A binder at this site had to grip a largely helical surface where charged side chains, mostly acidic, lay among small or greasy ones. Burying a charge costs it its water, so the problem was to find partners for the polar groups while also covering the nonpolar patches. The target was a YbaB/EbfC family nucleoid-associated protein from Nonomuraea, possibly a single domain of it, and the binder was a nanobody. All structures and binding changes here came from computation, and none was measured.

Target sequence: MAERERRTGDPELDRLMTEFQANSQEFAGVMAEIGDVVGQAAGADDKIRVRVSASGQLLGLRIDPRAMRLGSQELAETIVELSRRATEDAARRTMELTRPYLETDSR

Starting nanobody: QVQLVESGGGLVQAGGSLRLSCAASGFTSTINATRWYRQAPGKEREWVAAITGRRGSTYYADSVKGRFTISRDNAKNTVYLQMNSLKPEDTAVYYCNVRVFTPDGGLINYWGQGTQVTVSA

This is the structural model for those sequences.
């Protein structure tokens, strides 16, 4: 019977190679999870909520009608600040998804 | 309370099919991804497949590509793993894993109890 292409003949090395391959495939899949990340921030007593992608692209903006009392200038400034905070939140979430695969002493 | 329940495992002959379910309940935060892992006796747990929470992108380990399909029913908060053309080496306990972000941006992994899949020659 022909040996499997991936076998090395050393049981311990074969076990290590299989584990490494599995971790590499799992990590490659994490890039799809990063593409799904949404960062969020809320302000004006939760009446304004901003959502952005991992790259900071605006994905959603919710303004409770009562937040319109802020006036246009304060509302605009609040949205800009929330966008910055949401982008930071997205970056944090992205880091958490990758952390287990960048550290050598996992678990 | 948060709960993950796998079901659908069993005994099947090689070449057969099974569909596993991972039912999620009690989650208040958006699920970032649901993953299937498996662990055969005496082996390390290995990743099998994943589906992302927002876009539904799917990814598979090379050993199952073309035979397994992961899918999601949002109305039931359930993720499925359709396993076709099963082989004896697919025998394992299959675990569902759900990845959820905390409000502060941390990541929590939740695991189900597992469901046994046995594929006889």
């Amino acid at each position: 019977m022909a040996e499997r292409e991936r076998r090395t003949g050393d049981p311990e090395l074969d076990r290590l190679m299989t584990e490494f391959q599995a971790n590499s495939q799992e990590f490659a899949g994490v890039m799809a999870e990063i593409g799904d990340v949404v960062g969020q921030a809320a302000g004006a007593d939760d009446k304004i909520r901003v959502r952005v992608s991992a790259s900071g692209q605006l994905l959603g903006l919710r303004i409770d009608p009562r937040a319109m009392r802020l006036g246009s200038q304060e509302l605009a400034e609040t949205i800009v600040e929330l966008s910055r905070r949401a982008t930071e939140d997205a970056a944090r979430r992205t880091m958490e998804l990758t952390r287990p695969y960048l550290e050598t002493d996992s678990r | 309370q948060v709960q993950l329940v796998e079901s659908g495992g069993g005994l099947v002959q090689a070449g057969g099919s099974l569909r596993l379910s991972c039912a999620a309940s009690g989650f208040t935060s958006t699920i970032n991804a649901t993953r299937w892992y498996r662990q055969a006796p005496g082996k390390e747990r290995e990743w099998v497949a994943a589906i992302t929470g927002r876009r539904g992108s799917t990814y598979y380990a090379d050993s199952v590509k073309g035979r397994f399909t992961i899918s999601r029913d949002n109305a039931k908060n359930t993720v499925y793993l359709q396993m076709n053309s099963l082989k004896p080496e697919d025998t394992a306990v299959y675990y569902c894993n759900v990845r959820v972000f905390t409000p502060d941006g941390g990541l929590i992994n939740y695991w189900g109890q597992g469901t046994q899949v046995t594929v006889s020659a």

Numbering ran sequentially along each chain, with no antibody scheme. At the start, the nanobody's framework lay against the target's Gln25 and Glu26, and its Arg35 and Arg99 formed salt bridges with target Glu33. CDR2 followed the same helix to Asp36, while CDR3 reached a second target helix around Arg93 and Leu97.

## G105S/L107V

With G105S/L107V made in the starting design, binding was predicted to be much poorer. In CDR3, Gly105 had only grazed the target's Asp89, Arg92, Arg93 and Glu96, while Leu107 had rested on its Glu96 and Leu97. The mutant could not be placed reliably on the target. A shorter valine may have lost that packing, but the two swaps could not be judged separately.

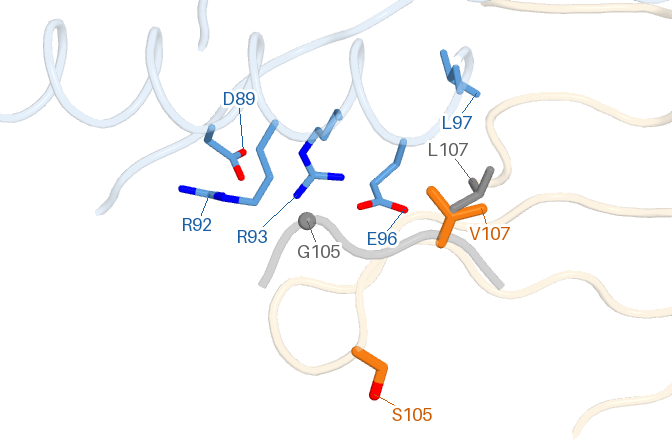
G105S/L107V laid onto the earlier pose, with old side chains in gray, new ones in orange and target Asp89, Arg92, Arg93, Glu96 and Leu97 in blue. The close-ups each come from a single predicted structure, whose polar contacts are dashed; a bond that most other predictions lack is treated as absent in the text.

## G105P

Predicted affinity following G105P turned out lower. No dependable pose emerged to compare with the glycine's light contact near target Asp89 and Arg93. Proline restricts the backbone and lacks an amide hydrogen, either of which might have disturbed the CDR3 loop.

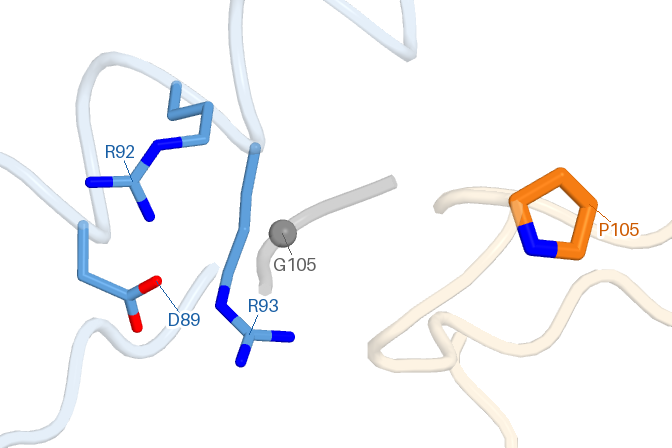
G105P overlaid on the earlier pose, beside target Asp89, Arg92 and Arg93.

## R55K

For R55K, the predicted outcome was a large loss of affinity. Arg55 in CDR2 had lain against target Asp36, forming a salt bridge and a backbone hydrogen bond with it. The lysine mutant's placement was too uncertain to interpret, but keeping the positive charge was evidently not enough.

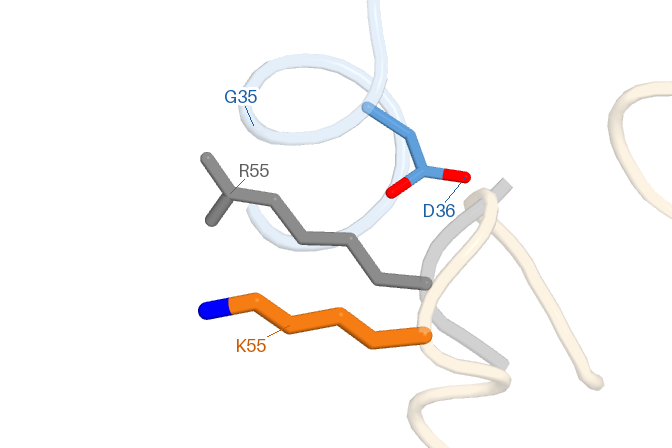
R55K overlaid on the earlier pose, with target Gly35 and Asp36.

## G106T

The G106T mutant, also built from the starting design, was modelled as a far weaker binder. Gly106 in CDR3 had only brushed target Glu96, and the threonine version found no convincing position on the target. So small a contact did not explain the drop.

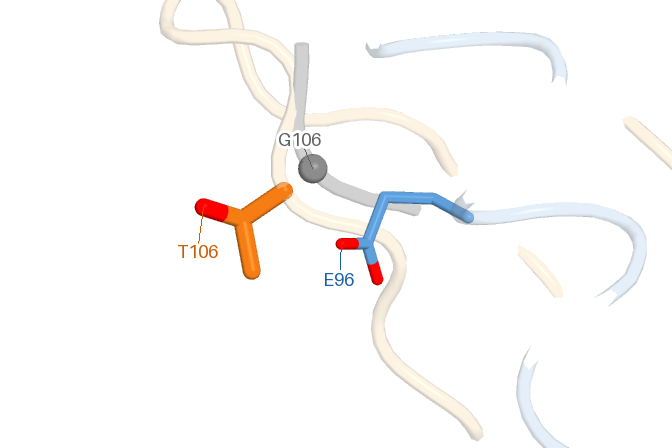
G106T near target Glu96.

## F101L

With F101L, binding was expected to be much poorer. The ring of Phe101 in CDR3 had rested on the target's Arg93 and Leu97, and the mutant yielded no trustworthy complex. Leucine is also hydrophobic, but it may have lacked the broad, flat face needed to cover both residues.

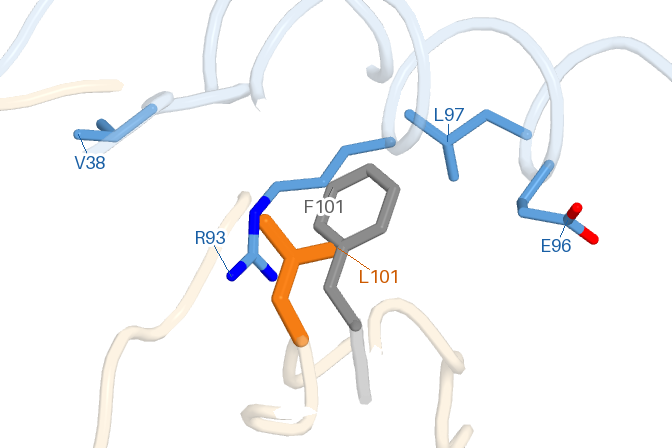
F101L among target Val38, Arg93, Glu96 and Leu97.

## Y59L

Computed affinity after Y59L came out lower. Tyr59 in CDR2 had covered target Gly29 and Ala32, whose small size left a shallow patch on the helix. Leucine's fit there could not be assessed because the pose was unreliable. The starting design remained the best so far.

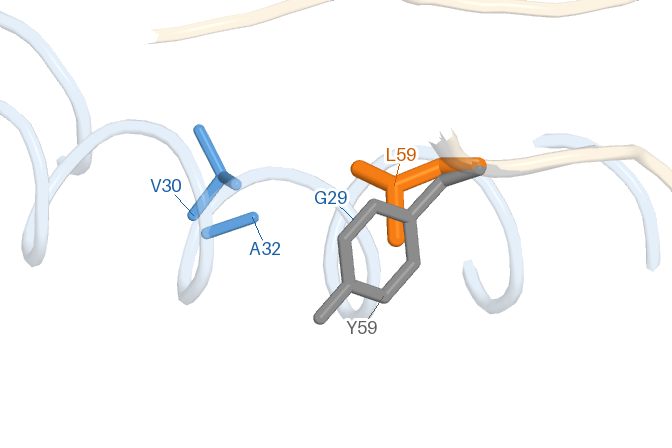
Y59L superimposed on the earlier pose, facing target Gly29, Val30 and Ala32.

## R55L/G106T

The prediction for R55L/G106T was a gain of affinity, and both swaps were carried forward. Leu55 gave up the arginine's salt bridge to target Asp36 but kept the packing and the backbone hydrogen bond. Thr106 made no lasting contact where glycine had brushed target Glu96.

Since G106T alone had done badly, the gain probably came from leucine or from the combination, though R55L was never tried alone. The salt bridge appeared dispensable, perhaps because an exposed ion pair gains little over its interactions with water.

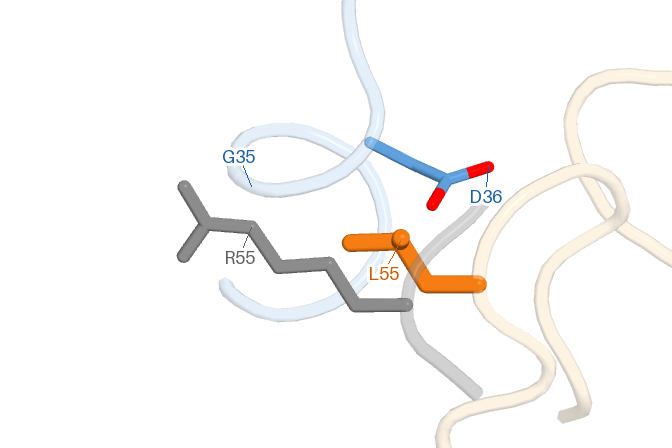
R55L beside target Gly35 and Asp36.

## N32V

Built from this new best design, the N32V mutant was predicted to bind far more weakly. Asn32 in CDR1 had sat at the fringe of the target's Glu33, Asp36, Val37 and Leu97. No credible pose was found with valine. It may have been a poor neighbour for the two carboxylates, having no side-chain hydrogen bond to offer.

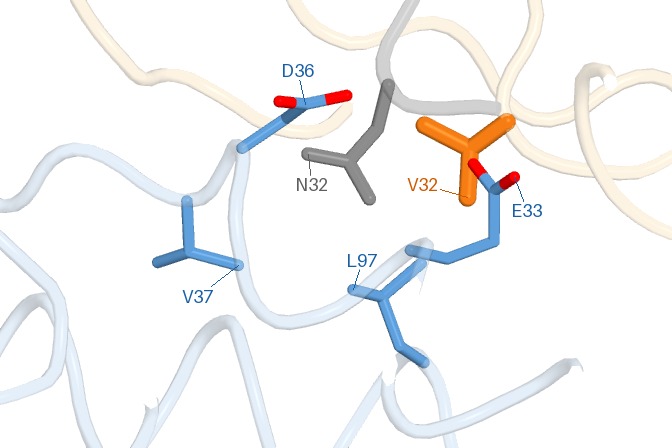
N32V with target Glu33, Asp36, Val37 and Leu97.

## Y59I

With Y59I, binding was expected to be better, and the swap was kept. In the best design so far, Tyr59 had covered target Ala28, Gly29 and Ala32, and isoleucine covered the same patch. Elsewhere, the nanobody's Asn32 gained a hydrogen bond to target Glu33, while its Arg35 lost one to target Tyr101.

A compact, β-branched side chain may have seated better on the shallow surface. Hydrophobicity alone seemed insufficient, since leucine had fared worse than tyrosine, albeit in the starting design.

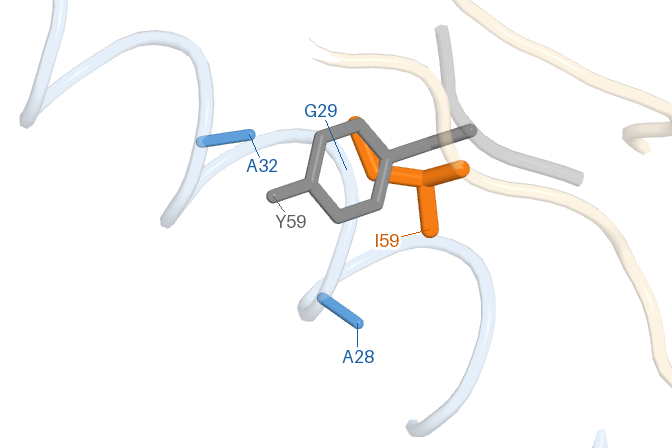
Y59I against target Ala28, Gly29 and Ala32.

## G105S

Predicted affinity following G105S turned out higher, and serine was carried forward. Where glycine had skimmed target Arg93 and Glu96, Ser105 hydrogen-bonded to Asp89 and Arg93 and lay against the latter. A hydroxyl can both donate and accept, which plausibly suited these opposite charges. The nanobody's Thr102 took over from Pro103 in making a backbone hydrogen bond to target Arg93, and its Trp47 gained contact with target Gly29.

The earlier loss with G105S/L107V may therefore have come from the valine, or from the different residues then present at 55, 59 and 106.

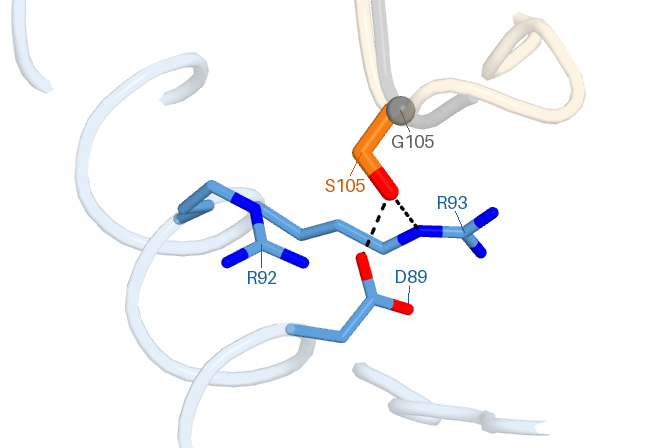
G105S beside target Asp89, Arg92 and Arg93.

## S105N

For S105N, the computed outcome was a loss of affinity. Asparagine kept serine's hydrogen bonds to target Asp89 and Arg93, along with the packing on Arg93. However, the nanobody lost the Thr102 backbone bond and the contact between Trp47 and target Gly29, although Thr52 gained a hydrogen bond to target Asp36. The larger amide may have nudged the whole binder out of position.

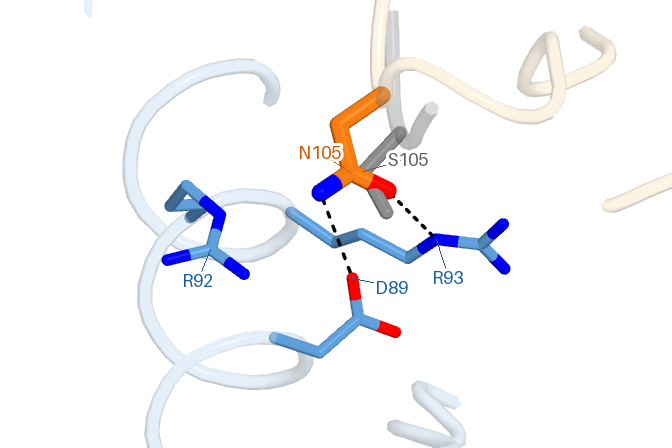
S105N with target Asp89, Arg92 and Arg93.

## F101L in the later design

Rebuilt from the best design so far, the F101L mutant was modelled as a much weaker binder. Leucine touched target Arg93 and Leu97 as phenylalanine had, but the nanobody lost its hydrogen bonds from Asn32 to target Glu33 and from Thr102 to target Arg93, plus Trp47's contact with Gly29. New bonds from its Arg35 to target Tyr101 and its Arg99 to the target's Leu97 backbone did not compensate. Two losses in different backgrounds suggested that the ring's size and shape mattered.

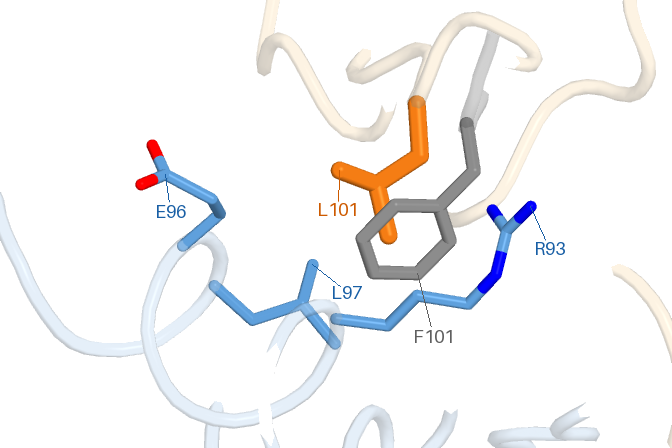
F101L against target Arg93, Glu96 and Leu97.

## L55T/L107H

With L55T/L107H, binding was predicted to be far poorer. Thr55 kept leucine's contacts with target Asp36 and added a hydrogen bond to it. His107 stayed against target Glu96 and bonded to its backbone, but lost leucine's contact with Leu97.

The nanobody's Arg54 gained a bond to the target's Gly35 backbone, while its Arg35 lost the salt bridge to Glu26, Trp47 left Gly29, and Arg99 no longer packed against Glu33. The added hydrogen bonds apparently did not repay these losses, though neither swap could be singled out.

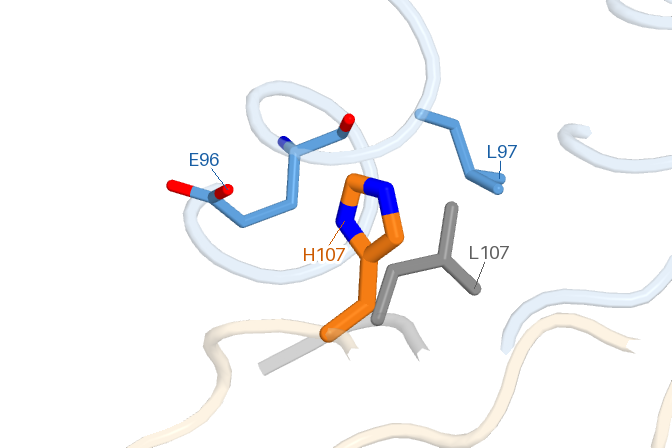
L107H beside target Glu96 and Leu97.

## S105Q

Modelled affinity after S105Q came out lower. Glutamine still bonded to target Asp89, but its other hydrogen bond and its packing moved from Arg93 to Arg92. As with asparagine, the nanobody's Thr102 backbone bond and Trp47's contact with target Gly29 disappeared, despite new bonds from Arg35 and Thr52. Both amides seemed too long for the space serine occupied.

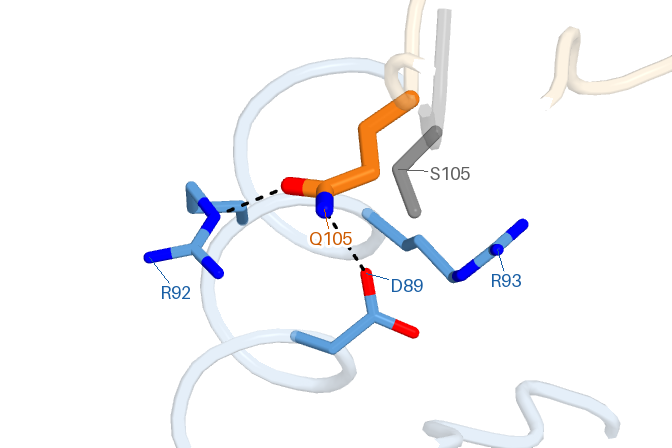
S105Q near target Asp89, Arg92 and Arg93.

## F101E

The predicted outcome for F101E was a steep loss of affinity. Phenylalanine had covered target Arg93 and Leu97, and the glutamate mutant had no pose worth trusting. Any attraction to Arg93 was probably outweighed by losing the ring and putting a carboxylate near the target's Leu97 and Glu96.

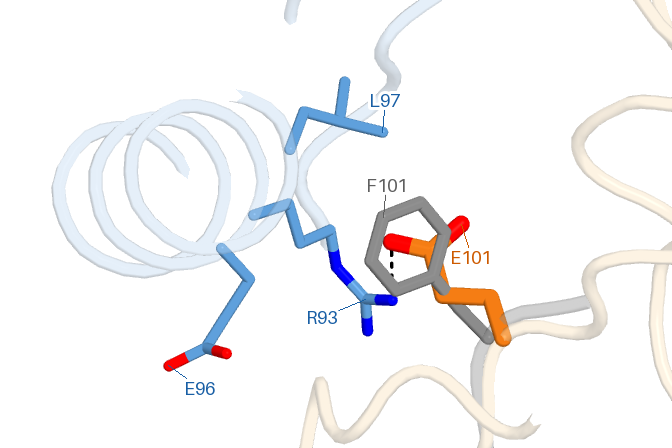
F101E with target Arg93, Glu96 and Leu97.

## I59Y

The I59Y mutant, built from the best design so far, was predicted to be the weaker binder. Isoleucine had covered target Ala28, Gly29 and Ala32, whereas the restored tyrosine reached only Ala28. The nanobody's Asn32 also lost its bond to target Glu33, and its Trp47 left Gly29. This supported the inference that the ring sat less well on the shallow patch.

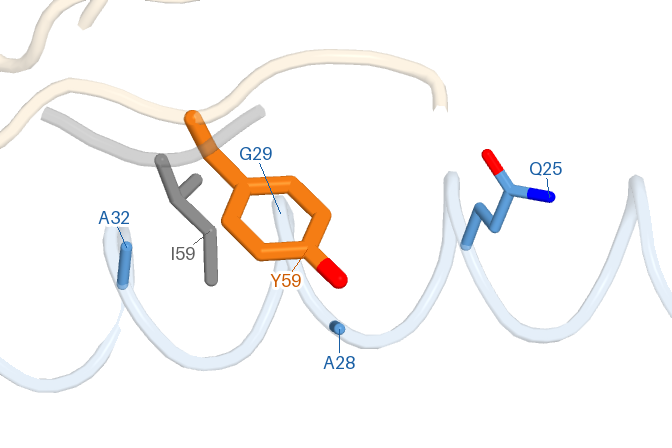
I59Y facing target Gln25, Ala28, Gly29 and Ala32.

## What the predictions favored

The best design overall was R55L/Y59I/G105S/G106T. It was predicted to bind far better than the start, with moderate confidence in the modelled interface.

Final nanobody: QVQLVESGGGLVQAGGSLRLSCAASGFTSTINATRWYRQAPGKEREWVAAITGRLGSTIYADSVKGRFTISRDNAKNTVYLQMNSLKPEDTAVYYCNVRVFTPDSTLINYWGQGTQVTVSA

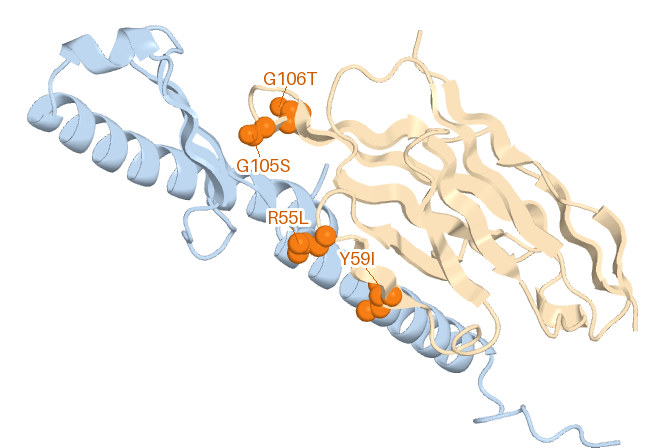
The whole final complex, with the target in pale blue, the nanobody in pale orange and the side chains changed from the start as orange spheres.

Along the target's Gln25 to Asp36 stretch, the favored design met acids with complementary partners. Its Arg35 paired with Glu26 and Glu33, Arg99 with Glu33, and the backbone of residues 53 to 55 bonded to Asp36. Tyr37 and Trp47 added framework contacts around Glu26. Of these positions only 55 was varied, and leucine, paired with Thr106, served there without a charge. The predictions also favored polar asparagine at 32 near target Glu33, and compact isoleucine at 59 over target Ala28, Gly29 and Ala32.

On the target's second helix, they favored an aromatic ring at binder position 101 across Arg93 and Leu97, and a small hydroxyl at 105 between Asp89 and Arg93. Leucine at 107 covered target Glu96 and Leu97, although it was only ever replaced in double mutants.

The predictions weighed against valine at 32, lysine at 55, leucine or tyrosine at 59, leucine or glutamate at 101, proline or amides at 105, and threonine at 106 alongside Arg55. New hydrogen bonds did not pay in mutants that gave up established contacts elsewhere.